# Tuning an antibody against a histidine phosphotransferase

The target, a histidine phosphotransferase: MGILEQLERDYELEEIERFLYFFRSLCDILEPLIVKLSSNSEKYKEALRDLEQNIHNVVWAAKRLNLEELVNFGTFCEEITKQALKFEGPASEEFTDWMLLISDQFEKYCCSYENDDTVLAIFNPLIANVPDKISQ

The starting antibody Fv: VH: QVQLQESGPGLVEPSGTLSLTCAVSGGSVTSFYLWTWVRQTPGTGLEWIGEIVNGESTLYNPSLKSRVTISVDKSKNQFSLKLSSVIAADTAAYYCARFSPLPSEGTYWGQGTLVTVSS VL: DIQMTQSPSSLSASVGDRVSITCRASQNVGNEVNWYQQKPGKAPKLLINADNTLQSGVPSRVSGSGSGTDFTLTISSLQSEDFATYYCQQLLRSPYTFGQGTKVEIK

Computed backbone of the complex, before any changes:
Amino acid sequence: MGILEQLERDYELEEIERFLYFFRSLCDILEPLIVKLSSNSEKYKEALRDLEQNIHNVVWAAKRLNLEELVNFGTFCEEITKQALKFEGPASEEFTDWMLLISDQFEKYCCSYENDDTVLAIFNPLIANVPDKISQ
Amino acid sequence: QVQLQESGPGLVEPSGTLSLTCAVSGGSVTSFYLWTWVRQTPGTGLEWIGEIVNGESTLYNPSLKSRVTISVDKSKNQFSLKLSSVIAADTAAYYCARFSPLPSEGTYWGQGTLVTVSS
Amino acid sequence: DIQMTQSPSSLSASVGDRVSITCRASQNVGNEVNWYQQKPGKAPKLLINADNTLQSGVPSRVSGSGSGTDFTLTISSLQSEDFATYYCQQLLRSPYTFGQGTKVEIK
């Protein structure tokens, strides 16, 4: 039984659609925001605030569906976003590359739900190597 | 800051349709916030009616779902409530509000408008 | 639906008193509880957001605590502007239900 099919047994369709809507919206903006992170200091802060809001929307909706693995990943990303806001930017190359891994992971998770896969996509272990240098 | 203001008829006949509009200023109704209707009576207290995000994603209180529609007018920067087949128990103060999934964003409420269903 | 039950439904207190209002959820709601103050003729005002976060502009004498099913709003030294009705609301599970309210009156 796929993950989406199991959610449909336990939750209202509209709540599931809300979650998928937030998640696809996040995935669509991630790479444009990563470009902003590496541009200049003003765009860096702007992009991090947009990231914080959009990641939190997904975490918020995922909590309502008891999606613990996604909640844990999203919360981890939120914490990194909060720490990155302490810097003036623009993002270092190391942080930018790491954020691209994050973007790919969110996309793979989102597709796991959209395609009604039986399990979430495999977590990329390179994500655990949080960069030491955030800002240039 | 975001400001919200309800408008609409204060009196509705039984079996009619309650129709309210919330004007949004200082922000955009297409932002990814939870554009919400809540009502209040002395007997039932505060009751969440439903919400809409970006004019596309809705959630409704199951007790009202068969009679309620929340929608967005992007050109006027407004969102609205329609409640059909009203009865006396629908007499309440109606509030529009903007909720946010992000706790630091807070909430914003309109002043409320009383709607009376009178036979 | 998750029921939110407040205690007490009303209380009388004097300026300077410490007051506590409790809210019990019928199911675990994690930290997803808001607290509101409402004065007659006005919309509710958010005091405490989810995760017991104090809203900007709310005096530090107001605090929230608890998680899971049991939540408490505390006013450590009651002031004249604190006489109002207080509500909790859970925001984990639709419909996002409110408590029935607690009226805090001047003794």

The site was mostly helical. The heavy chain covered the target's Arg18, acidic Glu14 and Glu15, and the rings of Tyr21, Phe22, His56 and Trp60, while the light chain gathered around target Arg64. Residues are numbered sequentially along each chain, not by an antibody scheme.

All structures and binding effects here were computed rather than measured, and could be mistaken. In each round, a script changed the parent sequence, meaning the best design so far, and only improvements were carried forward.

## Round 1: heavy-chain E56Y, light-chain E32W

The binder with heavy-chain E56Y and light-chain E32W was a far weaker predicted hit than the parent sequence. Heavy-chain Glu56 had rested against target Tyr21, and light-chain Glu32 had formed a salt bridge with target Arg64. Trading that charge pair for a bulky ring may have hurt, but the variant could not be placed reliably enough to tell.

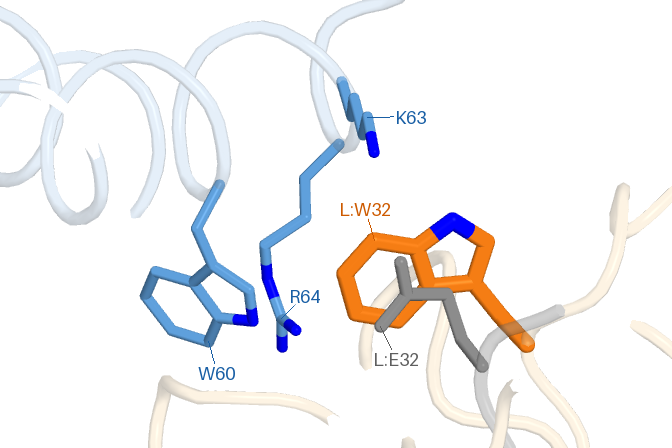
Light-chain E32W near target Trp60, Lys63 and Arg64, with the old side chain gray, the new one orange and target residues blue. Only one of the repeated predictions is pictured each time, with dashes for its possible hydrogen bonds; the description keeps to bonds found in a majority of the models.

## Round 2: heavy-chain F32N, light-chain L92I

The heavy-chain F32N, light-chain L92I variant was predicted to bind better, and became the parent sequence. Heavy-chain Phe32 had lain against target Tyr21, Phe22 and Ser25. The smaller, polar asparagine hydrogen-bonded to Ser25 and made a backbone hydrogen bond with target Asn57. Light-chain Ile92 touched target Arg64 as leucine had. The new bonds could explain the gain, though neither change was tested alone.

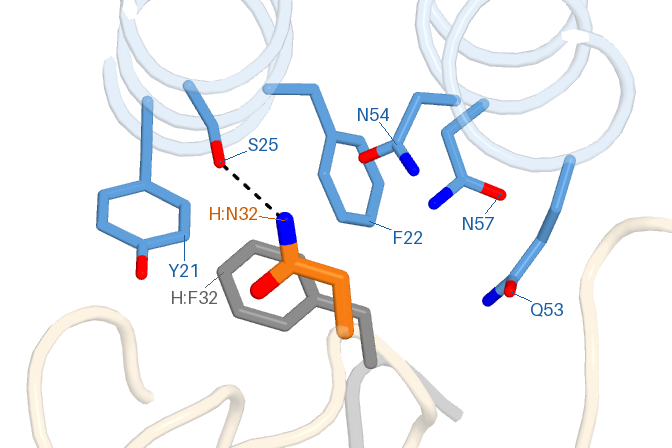
Heavy-chain F32N among target Tyr21, Phe22, Ser25 and Asn57.

## Round 3: heavy-chain E51V, light-chain I92Q

Assessed with heavy-chain E51V and light-chain I92Q, the binder fell far short of the parent sequence in the predictions. Heavy-chain Glu51 had made a salt bridge with target Arg18, and light-chain Ile92 had leaned on target Arg64. No trustworthy pose emerged, but valine cannot pair with a charge, making the loss of that bridge a plausible cause.

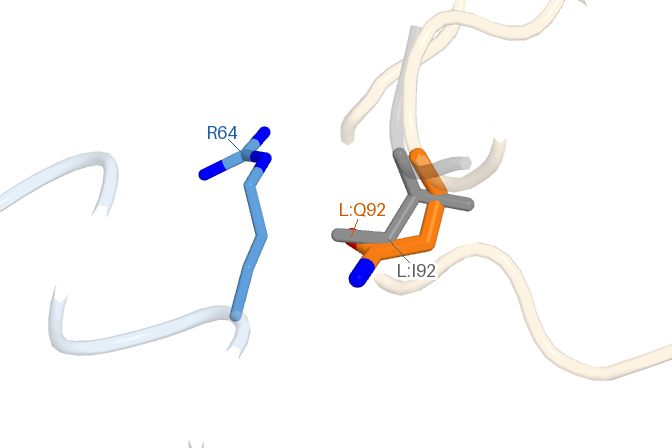
Light-chain I92Q beside target Arg64, with the variant laid onto the earlier design's pose.

## Round 4: heavy-chain S57G, light-chain Y96E

When it came to heavy-chain S57G and light-chain Y96E, predicted binding got much worse. Heavy-chain Ser57 had held target Arg18 through backbone and side-chain hydrogen bonds, whereas glycine kept no lasting contact. Light-chain Tyr96 had only grazed target Trp60. Its replacement formed a salt bridge with target Arg64, but light-chain Glu32 and Ile92 lost their hold on that arginine, so the new bridge may merely have displaced existing contacts.

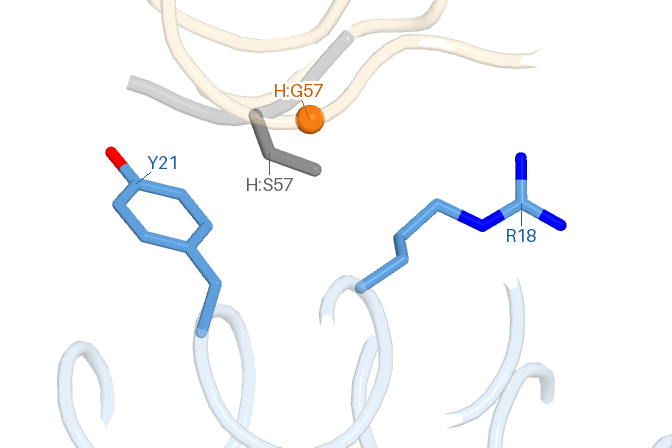
Heavy-chain S57G beside target Arg18 and Tyr21.

## Round 5: heavy-chain N32L and S57E

The binder with heavy-chain N32L and S57E was modelled as a much weaker hit than the parent sequence. Leucine kept the backbone bond with target Asn57 and touched Tyr21, but lost the bond to Ser25. Glutamate gave up serine's side-chain bond to target Arg18 and sat close to target Glu17. Repulsion between the two acids may have contributed.

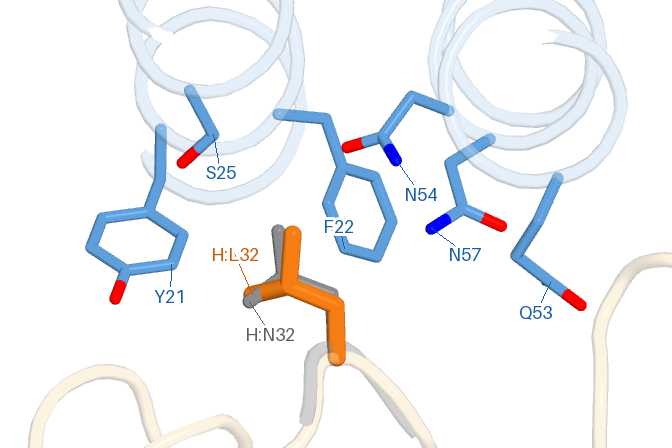
Heavy-chain N32L among target Tyr21, Ser25 and Asn57.

## Round 6: heavy-chain P101M and L102R

The heavy-chain P101M, L102R variant bound better in the model, and both changes were carried forward. Methionine preserved proline's contacts with target His56, Asn57 and Trp60, and its longer, flexible side chain also reached Phe22. Arginine stayed against target His56, as leucine had, and added salt bridges to target Glu52 and Glu78, despite nearby Lys82. Fuller hydrophobic packing, charge pairing or both could have helped.

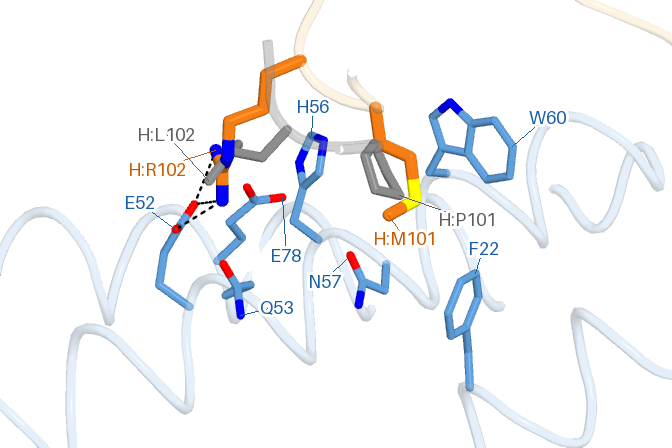
Heavy-chain P101M and L102R with target Phe22, Glu52, His56, Trp60 and Glu78.

## Round 7: light-chain R93E and Y96F

With light-chain R93E and Y96F, the binder was predicted to underperform the parent sequence by a wide margin. Light-chain Arg93 had touched target Tyr11 and hydrogen-bonded to the backbone of target Arg64. Glutamate, which cannot donate such a bond, found no stable partner. Phenylalanine settled against Arg64, which tyrosine had only brushed, so losing the arginine seemed the likelier cause.

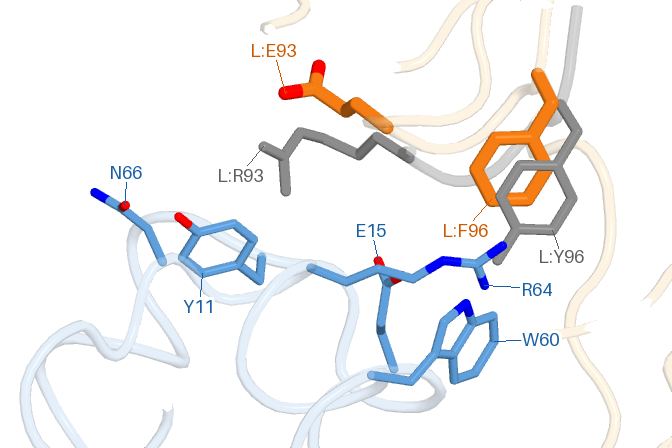
Light-chain R93E and Y96F near target Tyr11, Trp60 and Arg64.

## Round 8: heavy-chain N32Y and T58N

As for heavy-chain N32Y and T58N, predicted binding stayed about where it was, and neither change was kept. Tyrosine exchanged asparagine's hydrogen bond to target Asn57 for packing across target Phe22, Gln53 and Asn57, perhaps an even trade. Heavy-chain position 58 hardly reached target Glu14 and Arg18 with either side chain.

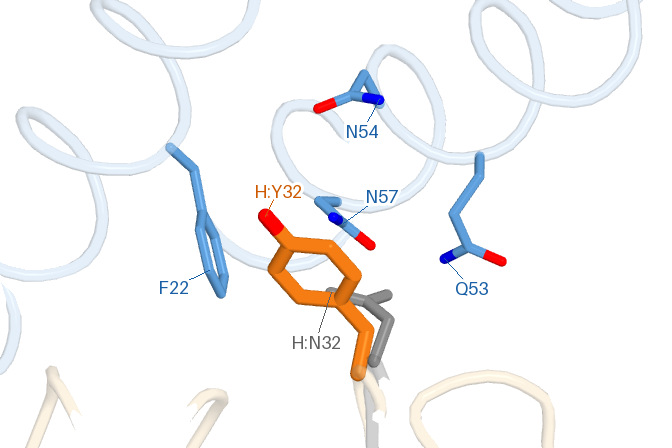
Heavy-chain N32Y beside target Phe22, Gln53 and Asn57.

## Round 9: heavy-chain N32R and S57D

The binder with heavy-chain N32R and S57D was, by prediction, a comparable hit to the parent sequence. Arginine stayed against target Gln53 but lost the bond to Asn57. Aspartate replaced serine's hydrogen bonds to target Arg18 with a salt bridge. The shorter acid may have fitted here better than glutamate had, although the accompanying changes differed.

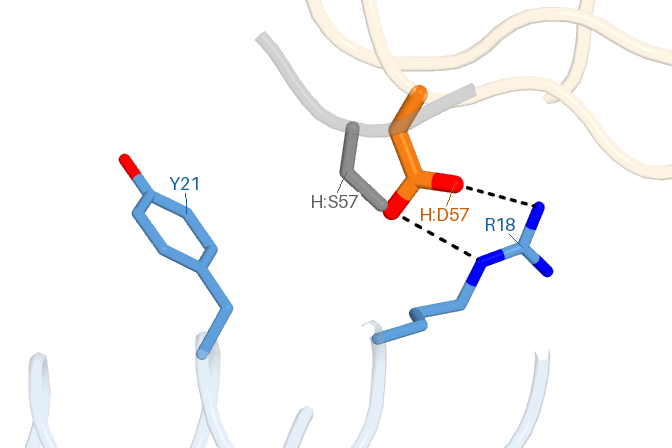
Heavy-chain S57D next to target Arg18 and Tyr21.

## Round 10: heavy-chain S104D, light-chain S94A

The heavy-chain S104D, light-chain S94A variant was expected to bind about as well as the parent sequence. Heavy-chain position 104 had no consistent target contact before or after. Light-chain Ala94 retained serine's backbone hydrogen bond with target Glu15, which needed no hydroxyl. Heavy-chain Arg102 lost its bridge to target Glu78 at no evident cost.

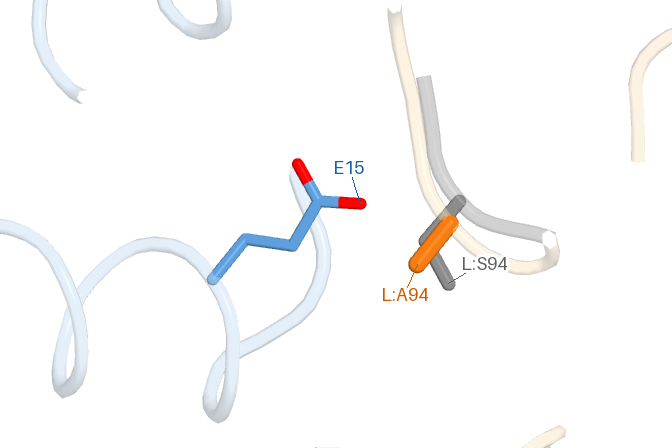
Light-chain S94A beside target Glu15.

## Round 11: heavy-chain L59V, light-chain S94I

Assessed with heavy-chain L59V and light-chain S94I, the binder outperformed the parent sequence in the predictions and replaced it. Valine kept leucine's contacts with target Glu14 and Glu15 and added Arg18. Isoleucine gave up the backbone bond with target Glu15 but lay against both Glu12 and Glu15. Charged residues have carbon stems, which these branched side chains may have covered well. Heavy-chain Lys65 also gained a bridge to target Glu12, though that had appeared in unimproved variants too.

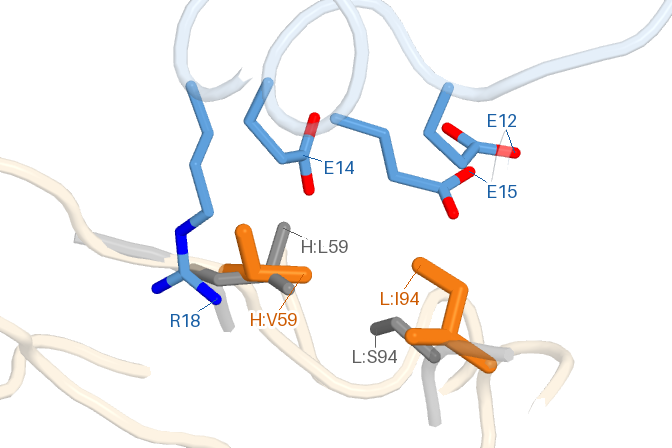
Heavy-chain L59V and light-chain S94I with target Glu12, Glu14, Glu15 and Arg18.

## Round 12: heavy-chain Y60D, light-chain L91E

When it came to heavy-chain Y60D and light-chain L91E, computed binding held roughly steady. Tyrosine had skimmed target Glu14. Aspartate made a backbone hydrogen bond with it but brought like charges together, and the effects may have cancelled. Light-chain position 91 bonded to target Arg64 through the backbone with either residue.

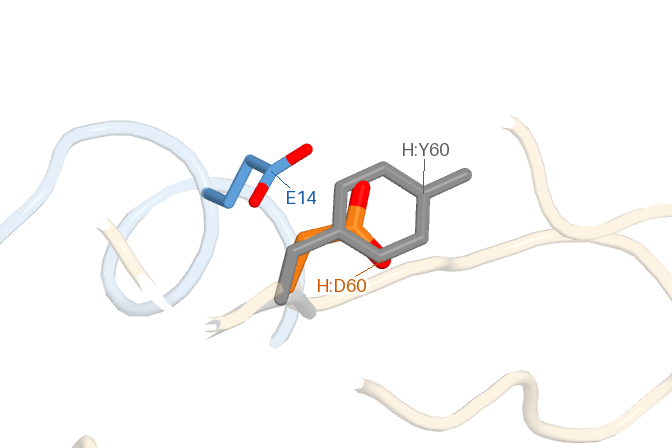
Heavy-chain Y60D beside target Glu14.

## Round 13: heavy-chain V53A and M101Y

The binder with heavy-chain V53A and M101Y was modelled as a hit on a par with the parent sequence, which stayed in place. Alanine loosened valine's contact with target Phe22. Tyrosine reproduced methionine's packing against target Phe22, Asn57 and Trp60 and its backbone bond with His56, suggesting that this patch could accept another large side chain.

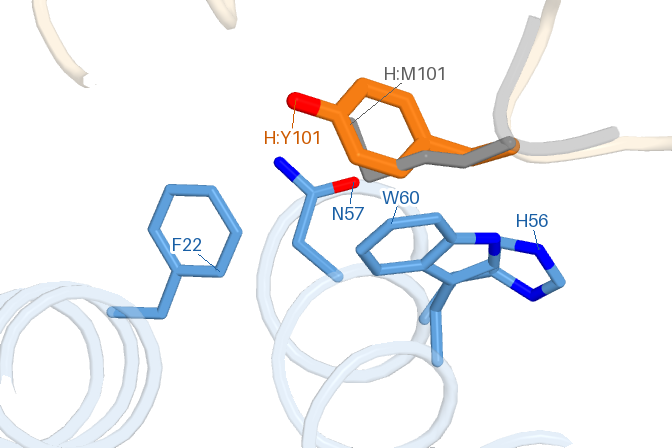
Heavy-chain M101Y among target Phe22, His56, Asn57 and Trp60.

## Round 14: heavy-chain E51N and M101Y

The heavy-chain E51N, M101Y variant was predicted to bind worse than the parent sequence. Tyrosine again matched methionine's contacts, while neutral asparagine reduced the salt bridge with target Arg18 to a hydrogen bond. Since M101Y had been tolerated alongside V53A, suspicion fell on the missing charge, consistent with round 3.

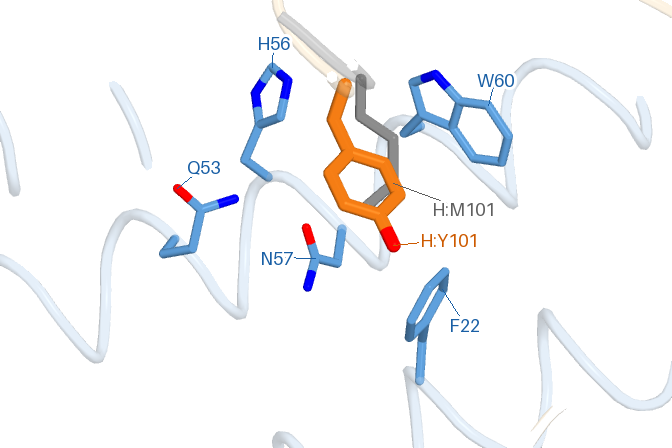
Heavy-chain M101Y with target Phe22, Gln53, His56, Asn57 and Trp60.

## Round 15: heavy-chain V59L and M101P

With heavy-chain V59L and M101P, both returns to starting residues, the binder underperformed the parent sequence in the model. Leucine touched the same target residues as valine. Proline held on to target His56 and Trp60 but lost Phe22 and Asn57. That pointed toward the value of reach at heavy-chain position 101, without excluding a cost from leucine.

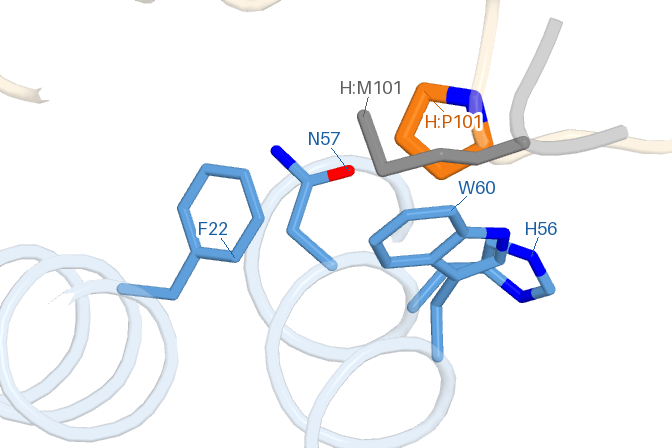
Heavy-chain M101P near target Phe22, His56, Asn57 and Trp60.

## Round 16: heavy-chain T58I and R102I

As for heavy-chain T58I and R102I, predicted binding remained about level with the parent sequence. Heavy-chain position 58 stayed on the fringe of the site. Heavy-chain Ile102 lost arginine's bridges to target Glu52 and Glu78 and scarcely met His56. Those bridges may have been worth little overall, perhaps offset by arginine's repulsion from target Lys82.

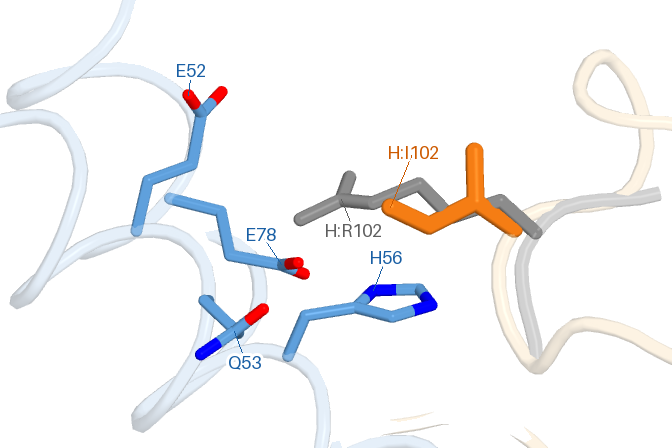
Heavy-chain R102I near target Glu52, Gln53, His56 and Glu78.

## The resulting design

The best design came from round 11 and was predicted to bind far better than the start. It carried heavy-chain F32N, L59V, P101M and L102R, plus light-chain L92I and S94I.

Its sequence: VH: QVQLQESGPGLVEPSGTLSLTCAVSGGSVTSNYLWTWVRQTPGTGLEWIGEIVNGESTVYNPSLKSRVTISVDKSKNQFSLKLSSVIAADTAAYYCARFSMRPSEGTYWGQGTLVTVSS VL: DIQMTQSPSSLSASVGDRVSITCRASQNVGNEVNWYQQKPGKAPKLLINADNTLQSGVPSRVSGSGSGTDFTLTISSLQSEDFATYYCQQLIRIPYTFGQGTKVEIK

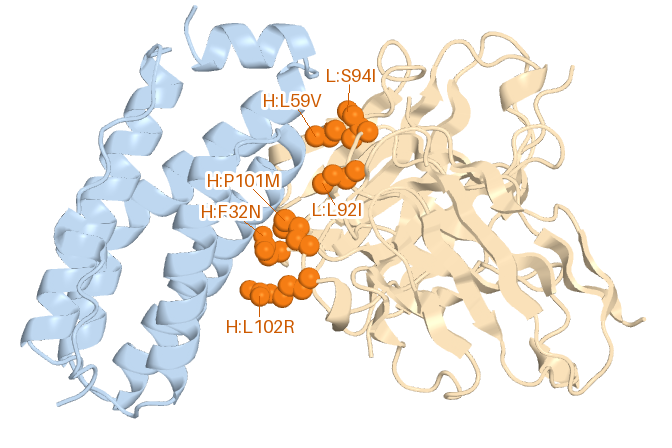
The whole final complex, with the target pale blue, the binder pale orange and side chains that differ from the start as orange spheres.

## What this target wants from a binder

Because changes came in pairs, preferences at single positions remain inferences. Above all, the predictions favored holding the target's Arg18 and Arg64. For Arg18, that meant an acid at heavy-chain 51 and a short polar residue, serine or aspartate, at heavy-chain 57. For Arg64, it meant light-chain Glu32 for the charge, Ile92 for packing and Arg93 to bond to the target's backbone.

They also favored a large side chain, methionine or tyrosine, at heavy-chain 101 to span target Phe22 and Trp60, and branched hydrophobic residues at heavy-chain 59 and light-chain 94 around target Glu15. Asparagine suited heavy-chain 32, with tyrosine and arginine tolerated. Heavy-chain 58, 102 and 104 and light-chain 91 looked permissive.

The changes to avoid, on these predictions, were those that disturbed the partners of the two target arginines: neutralizing heavy-chain Glu51, putting glycine or glutamate at heavy-chain 57, swapping light-chain Glu32 for a bulky ring, reversing the charge of light-chain Arg93, or adding a competing acid at light-chain 96.